# Mutating a nanobody against the ladderlectin C-type lectin domain

The site on the C-type lectin domain of rainbow trout (Oncorhynchus mykiss) ladderlectin posed a problem of mixed chemistry. Aromatic and aliphatic side chains lay among charges of both signs, across a helix and neighbouring loops, so a binder had to cover greasy surface without stranding polar groups. All structures and binding outcomes here were computed predictions, not laboratory measurements.

Target sequence: GSRCFMFVETARSWPLAERHCVSLGANLASVHSSAEYQFLQEVVASKTGGFSTPWIGGFDAVQDRLWFWSDGSEFDYQNWKKGEPNNSGGREPCIVINWRDEYRWNDINCGNSFPSGVLQ

Starting nanobody (VHH): QVQLQESGGGLVQAGGSLRLSCAASGRFFSYLPVGWFRQAPGKEREFVAAINGIDGKTYDADSVKGRFAISRDNAKNTVYLQMNSLKPEDTAVYYCAASFGRDIETDEDEYAYWGQGTQVTVSS

Here is the predicted structure of the unmutated complex.
């Protein structure tokens, strides 16, 4: 489709990363298929030369396992690392991609600082 | 995408009342805590009041406790700030903001979504 992914290298907490994206008319990325996920990973690799671990727009701020994309789209695709989500990110879990040796999703504390995968 | 728009600001005499509205778009707005912040001329932005999404619990800053009341109408995707017994020191631009978490936060850095602000001026 016409979905355009970007990578923002500056590390921020999830709420500050989302706030930054909104200031540019964008949101942290939503992902709706394996093809989209692979494309986002390619964007990250092209910008970093490797497997950086950016935020994306998924958050579970309301109750366990009620995930939302910050852009408001349907949460209809998942690619969790084996054993995730396990709420190890604590309260208000947020999603990073390219997590460790599986390069899949992990829930993590939203106050940590990571680069951003952005959907414009 | 969550978008917030404040309204209801204006000029009012000391002792008067105003009701501010924060209208929102977004399918998950009713789940998000919403806060009001204000910034007076020459001062840092400060927390005023907040309301949780699901349980509707509220928290007010000491400076406005007993005078301001925050409420929400999820059917209208709107949060209100009722301001009574207004004083000249309440003069400020008032901002509506939404957090992404379950808990009320008083730190503005916990709020991802912000409105453009509405001016409240209280004359003596």
């Amino acid at each position: 489709g016409s979905r355009c992914f970007m990578f923002v290298e500056t590390a921020r907490s999830w709420p500050l990363a989302e706030r930054h994206c909104v200031s540019l008319g964008a949101n942290l990325a939503s992902v709706h298929s394996s093809a989209e996920y692979q494309f986002l990973q390619e964007v990250v690799a092209s910008k970093t030369g490797g497997f950086s671990t950016p935020w994306i727009g998924g958050f579970d701020a309301v109750q366990d396992r009620l995930w939302f994309w910050s852009d408001g789209s349907e949460f209809d695709y998942q690619n969790w690392k084996k054993g995730e989500p396990n709420n190890s990110g604590g309260r208000e879990p947020c999603i990073v991609i390219n997590w460790r040796d599986e390069y899949r999703w992990n829930d993590i504390n939203c106050g940590n600082s990571f680069p951003s995968g952005v959907l414009q | 995408q969550v978008q917030l728009q404040e309204s209801g600001g204006g000029l009012v005499q000391a002792g008067g009342s105003l009701r501010l509205s924060c209208a929102a778009s977004g399918r998950f707005f009713s789940y998000l805590p919403v806060g009001w912040f204000r910034q007076a001329p020459g001062k840092e932005r400060e927390f005023v009041a907040a309301i949780n999404g699901i349980d509707g619990k509220t928290y007010d800053a000491d400076s406005v406790k007993g005078r301001f009341a925050i409420s929400r109408d999820n059917a209208k995707n709107t949060v209100y700030l009722q301001m009574n017994s207004l004083k000249p020191e309440d003069t400020a631009v008032y901002y509506c903001a939404a957090s992404f978490g379950r808990d009320i936060e008083t730190d503005e850095d916990e709020y991802a979504y912000w409105g453009q602000g509405t001016q409240v001026t209280v004359s003596s």

Residues were numbered sequentially along each chain, not by an antibody scheme. Mutations were all in the binder, and each design was compared with its parent, the best design up to that point.

## Design 1: F28V

With F28V, the parent was predicted to remain by far the better binder. In CDR1, F28 had rested against the target's loop residues F59, F68, S70 and G72, whereas the valine variant could not be placed reliably. A short, branched side chain probably could not span this aromatic patch.

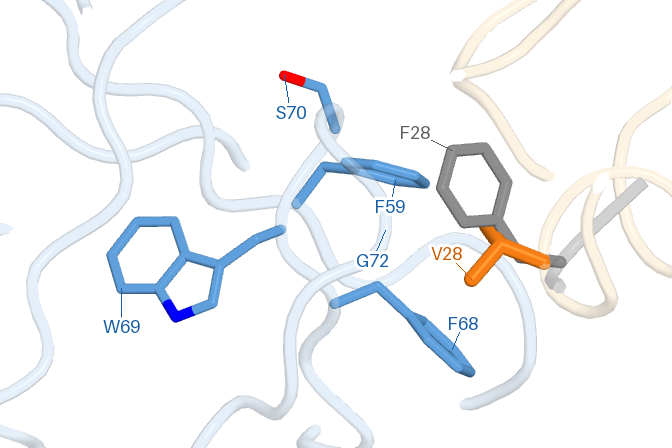
F28V near target F59, F68, S70 and G72, with the old side chain in gray, the new one in orange and target residues in blue. The close-ups each come from a single predicted structure, whose polar contacts are dashed; the text goes by what most predictions agree on, which may be fewer bonds.

## Design 2: D103I/Y111F/Y113T

Logged D103I/Y111F/Y113T: predicted affinity worsened sharply, and no dependable complex emerged. All three sites lay in CDR3. D103 had formed a salt bridge with target R91, Y111 had grazed R19, and Y113 had hydrogen-bonded to E18 while lying against E18 and V22. Isoleucine cannot pair with a charge and threonine lacks tyrosine's reach, but the blame could not be apportioned. The parent was kept.

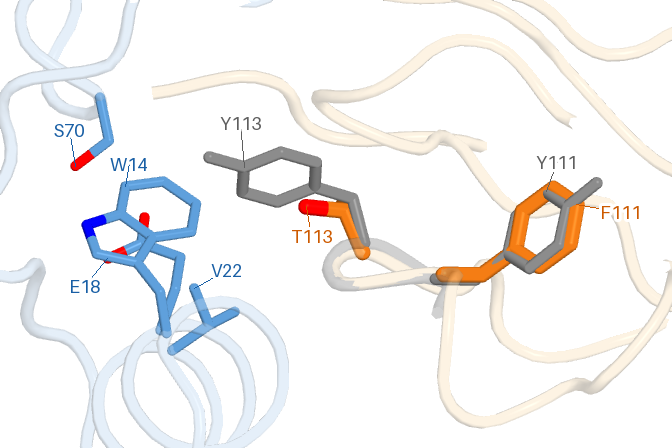
Y113T and Y111F laid onto the parent's pose, with target W14, E18, V22 and S70.

## Design 3: R27A/Y31F/E108R

The R27A/Y31F/E108R variant probably bound less strongly, according to the prediction, and was dropped. In CDR1, alanine gave up R27's contact with target G72, and F31 kept V62 and F68 but lost the L66 contact that tyrosine had made. CDR3 position 108 only skimmed target R19 with either charge. Thinner CDR1 packing may have been the cost, though no mutation was isolated.

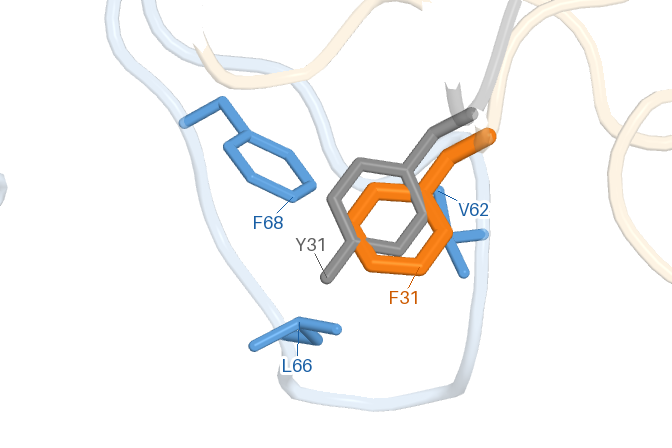
Y31F with target V62, L66 and F68.

## Design 4: Y113W

Carrying Y113W, the binder was improved in predicted binding. Tryptophan kept the hydrogen bond and packing with target E18, and exchanged V22 for W14 and F59. The larger indole apparently suited this spot because it could reach aromatic residues on both helix and loop while still offering a donor to the glutamate. This design became the parent.

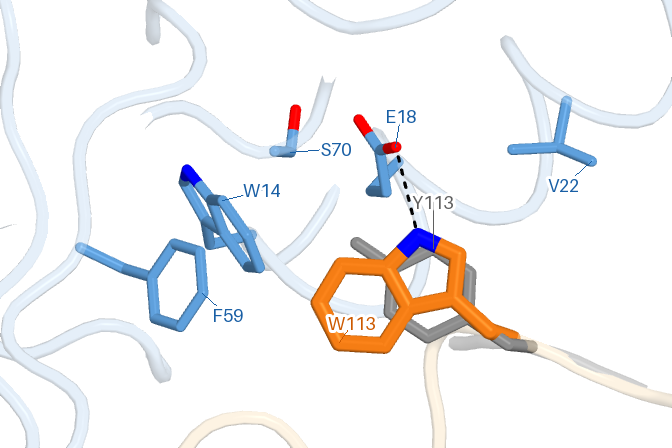
Y113W with target W14, E18, V22, F59 and S70.

## Design 5: R27Q/F100Y/Y111F

For the R27Q/F100Y/Y111F variant, the computed affinity improved. In CDR3, Y100 retained phenylalanine's contacts with target W14, P15 and C110, and touched E92 instead of C94. Binder R27 had only brushed target G72, S73 and E74, and glutamine made no lasting contact. Position 111 stayed marginal to target R19. A ring with a polar tip may have suited the acidic edge of this patch, but the gain belonged to the set, and all three mutations were carried forward.

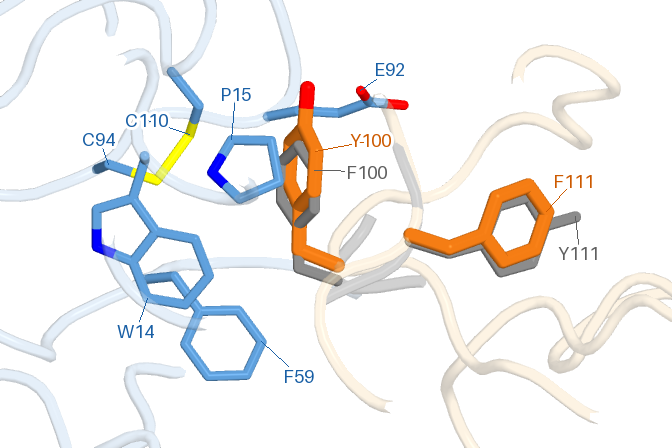
F100Y and Y111F with target W14, P15, F59, E92, C94 and C110.

## Design 6: F28S/L32Y/W113R

Against F28S/L32Y/W113R, the parent was expected to be much the stronger binder, and it stayed. The variant had no trustworthy docking position. F28, its CDR1 neighbour L32 and W113 had all touched target F59, with W113 also reaching W14, E18 and S70. Arginine could in principle pair with E18, but losing two rings and enlarging the leucine probably disrupted the hydrophobic cluster.

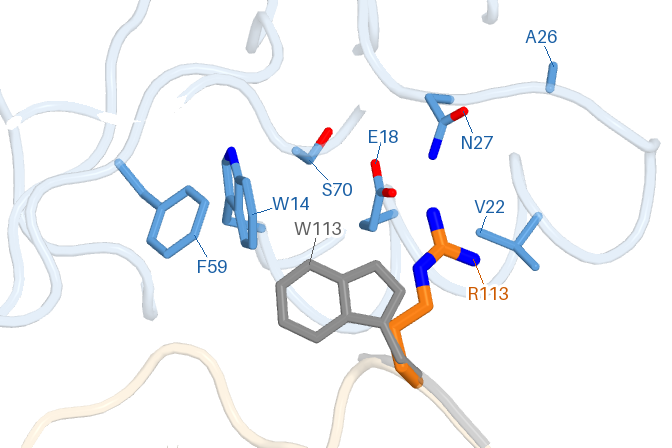
W113R laid onto the parent's pose, with target W14, E18, V22, F59 and S70.

## Design 7: F28W/G101I/E110R

Logged F28W/G101I/E110R: modelled affinity fell steeply, and the parent stood. W28 held target F59 and F68 but lost S70. In CDR3, I101 pressed on target E92, which glycine had hardly touched, and R110 formed a salt bridge with it, where the binder's glutamate had merely grazed P15. Binder D103 and E105 no longer sat near the like charge of E92, but D109 lost target L16. The better-looking electrostatics did not explain the decline; added bulk may have displaced the loops.

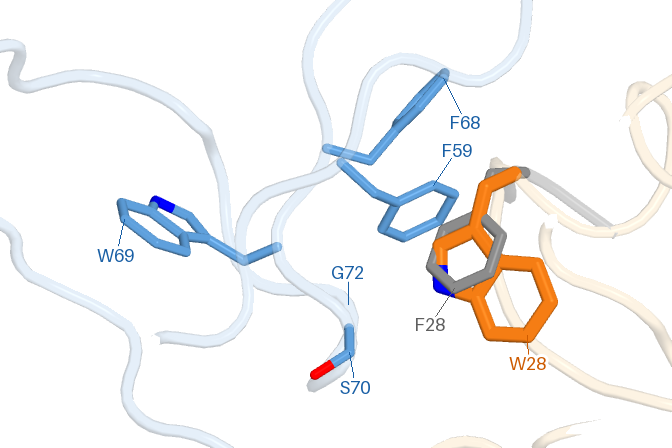
F28W with target F59, F68, W69, S70 and G72.

## Design 8: G101D

The G101D variant was predicted to bind less strongly and was set aside. Glycine had scarcely met target A61 and E92, whereas aspartate gained a hydrogen bond to Q63 and a salt bridge with R91. Binder D103 also moved clear of target E92. However, binder Y100 lost its packing on E92, and R102 its packing on Q63. Glycine's small size or backbone freedom may have let these neighbours settle, outweighing the new polar bonds.

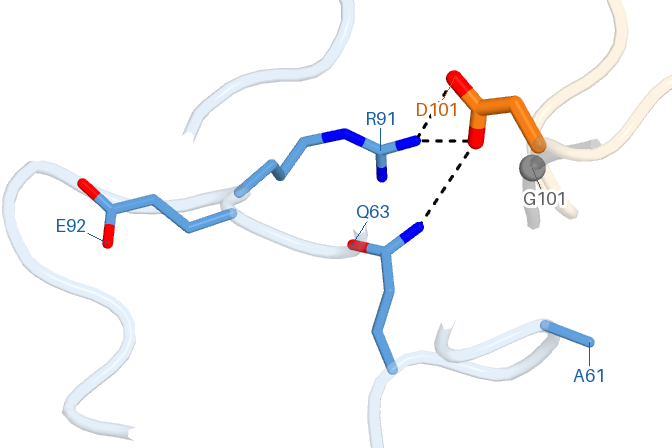
G101D with target A61, Q63, R91 and E92.

## Design 9: F28L/Y100F/W113Y

Carrying F28L/Y100F/W113Y, the binder was heavily impaired in predicted binding, so the parent remained. L28 preserved the contacts with target F59, F68 and S70. F100 traded target E92 for F59 and C94, while Y113 kept its hydrogen bond to E18 and returned to V22, giving up W14, F59 and S70. Undoing two mutations from the earlier gains was a likelier cause than the leucine, though this was not tested separately.

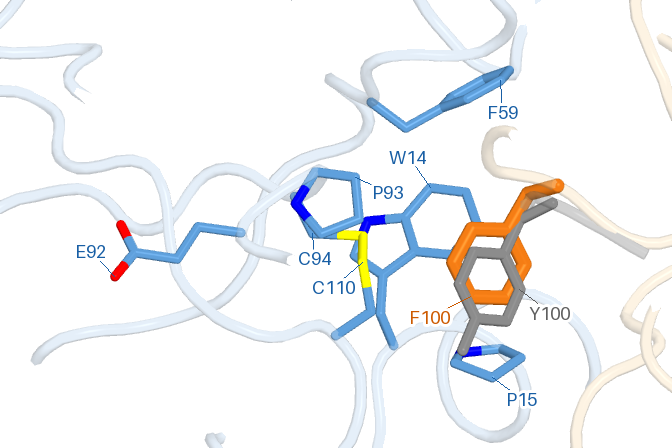
Y100F with target W14, P15, F59, E92, C94 and C110.

## Design 10: Y31F/Y100F/W113Y

For the Y31F/Y100F/W113Y variant, the computed affinity declined greatly, and the parent was retained. F31 again lost target L66, and Y113 again lost W14, F59 and S70. This time F100 kept E92 while adding F59 and C94. Binder R102 gained a salt bridge with target D60, and D103 moved away from E92, yet neither compensated. The result cast further suspicion on the shared Y100F/W113Y pair and suggested that touching E92 from position 100 was not enough.

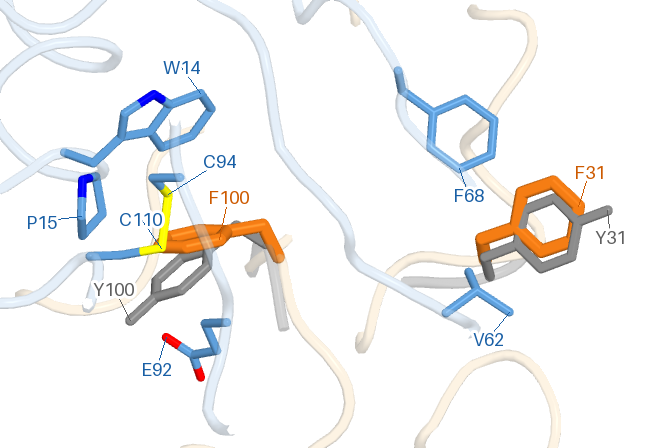
Y100F and Y31F with target W14, P15, V62, F68, E92, C94 and C110.

## Design 11: F28M

With F28M, the parent was roughly matched in predicted binding. Methionine reached the same target residues, F59, F68 and S70. Set beside the valine result, this suggested that position 28 needed hydrophobic reach more than an aromatic ring. With no clear gain, F28 was kept.

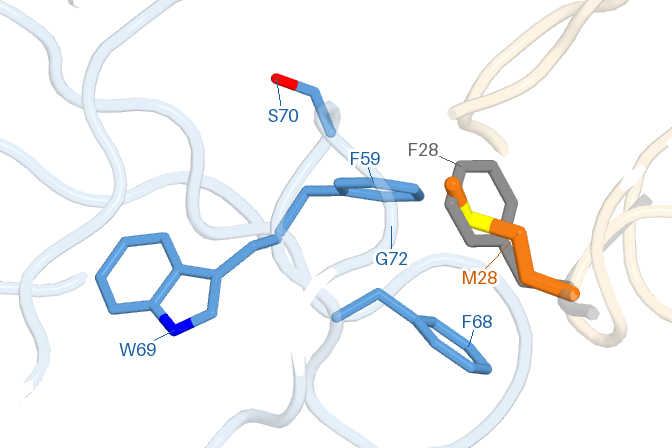
F28M with target F59, F68, W69, S70 and G72.

## Design 12: L32M/R102H/D109S

Logged L32M/R102H/D109S: expected affinity dropped markedly, and the complex could not be modelled with confidence. L32 had lain against target F59, R102 in CDR3 against V62 and Q63, and D109 against L16. Shortening the last two side chains may have loosened CDR3, but their effects could not be separated from the methionine's. The parent was unchanged.

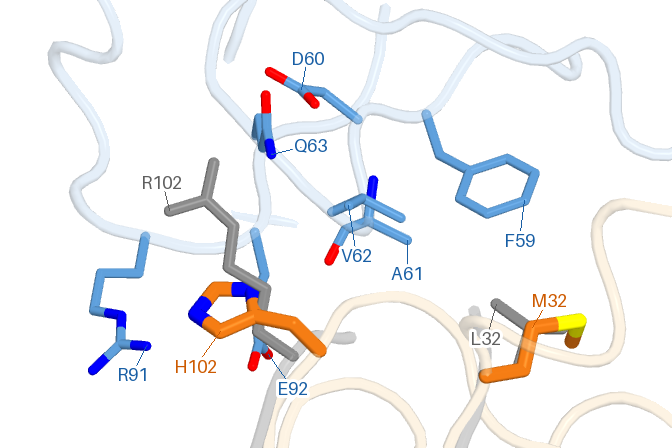
R102H and L32M laid onto the parent's pose, with target F59, V62, Q63, R91 and E92.

## Design 13: R102F

The R102F variant was predicted to bind far less strongly, with no reliable pose, and was discarded. Arginine had looked imperfect, lying near the like charge of target R91 as it packed against V62 and Q63. Yet a hydrophobic ring was no substitute. A flexible chain with a polar tip probably suited a loop that also carried the target's acidic D60 and D64.

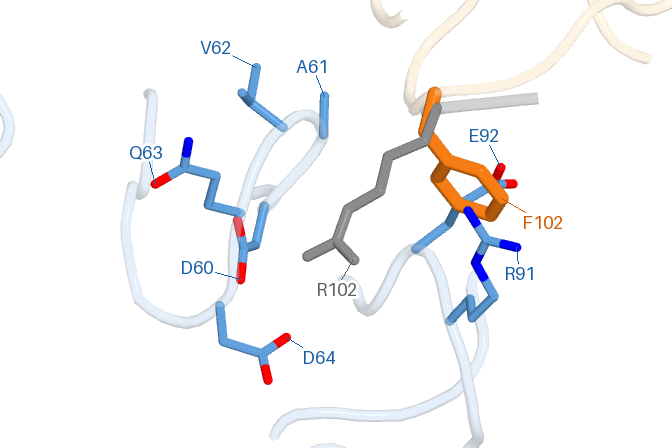
R102F laid onto the parent's pose, with target D60, V62, Q63, D64, R91 and E92.

## Design 14: F28Q/R102N/E110F

Carrying F28Q/R102N/E110F, the binder was severely impaired in modelled binding and was not kept. No credible complex formed. Glutamine put a polar amide where F28 had met target F59 and F68, asparagine shortened the side chain that had covered V62 and Q63, and phenylalanine replaced a glutamate that had only skimmed P15. Either of the first two changes could plausibly have done the damage.

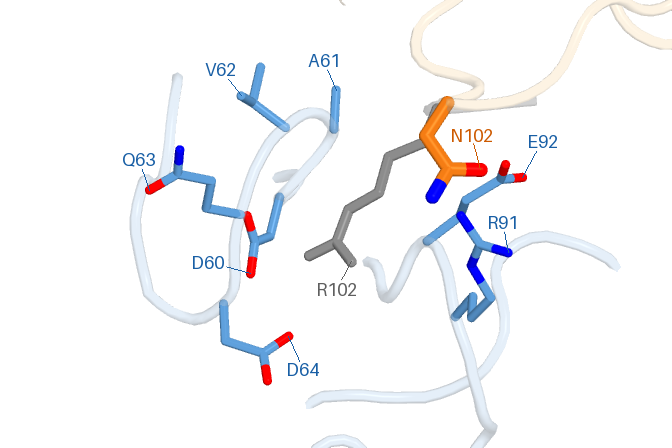
R102N from the triple mutant, laid onto the parent's pose, with target D60, V62, Q63, R91 and E92.

## Design 15: R102N

For R102N alone, the predicted affinity declined drastically, again without a dependable pose, and the parent stayed. This mutation was therefore sufficient to reproduce the preceding collapse. Polarity alone did not replace arginine against target V62 and Q63. Since phenylalanine had also failed, arginine's length, its charge or both appeared to matter.

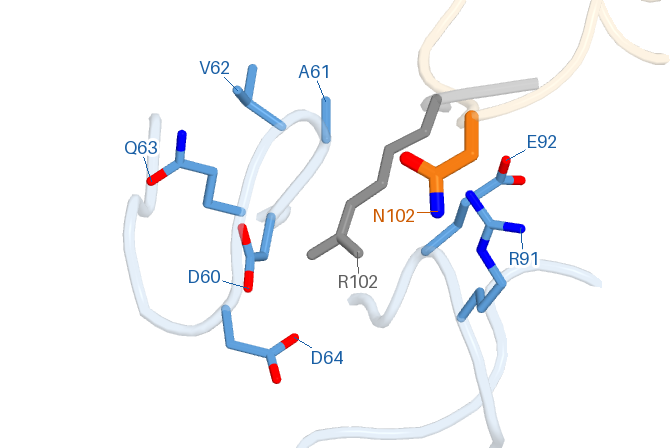
R102N laid onto the parent's pose, with target D60, V62, Q63, R91 and E92.

## The best design

Design 5 was the overall best, carrying R27Q/F100Y/Y111F/Y113W relative to the start. It was predicted to bind far better than the starting nanobody, although its modelled interface was only moderately confident.

Final sequence: QVQLQESGGGLVQAGGSLRLSCAASGQFFSYLPVGWFRQAPGKEREFVAAINGIDGKTYDADSVKGRFAISRDNAKNTVYLQMNSLKPEDTAVYYCAASYGRDIETDEDEFAWWGQGTQVTVSS

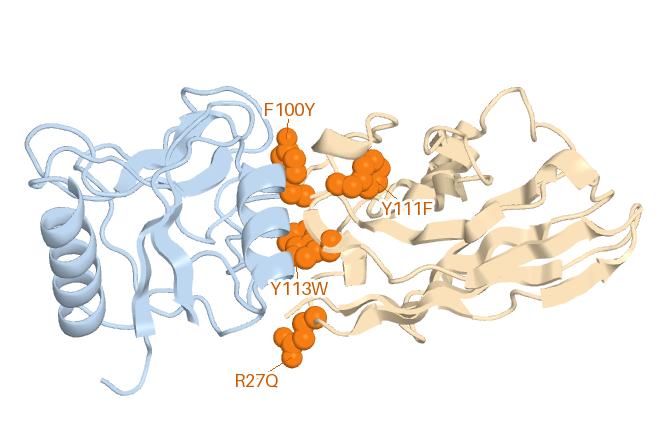
The whole final complex, with the target in pale blue, the binder in pale orange and side chains that differ from the start as orange spheres.

## What the target wanted from a binder

The predictions favored hydrophobic cover for the target's W14, F59 and F68, with polar groups at the edges. The clearest gain came from tryptophan at binder position 113, which spanned W14 and F59 while hydrogen-bonding to E18. Position 28 needed a long nonpolar side chain, with phenylalanine and methionine performing alike. Position 102 favored arginine against target V62 and Q63, despite nearby R91, and position 101 was best left as glycine.

Support was weaker for Y100 against target W14 and P15, Y31 against V62, L66 and F68, L32 against F59, and the salt bridge from D103 to R91, since these positions changed only in combinations. Q27 and F111 came along with a gain but made little contact.

The predictions argued against valine at 28, a rigid ring or short amide at 102, and reverting 100 and 113 together. They also argued against chasing salt bridges at the expense of existing packing, because every design that gained one was still computed to bind worse than its parent.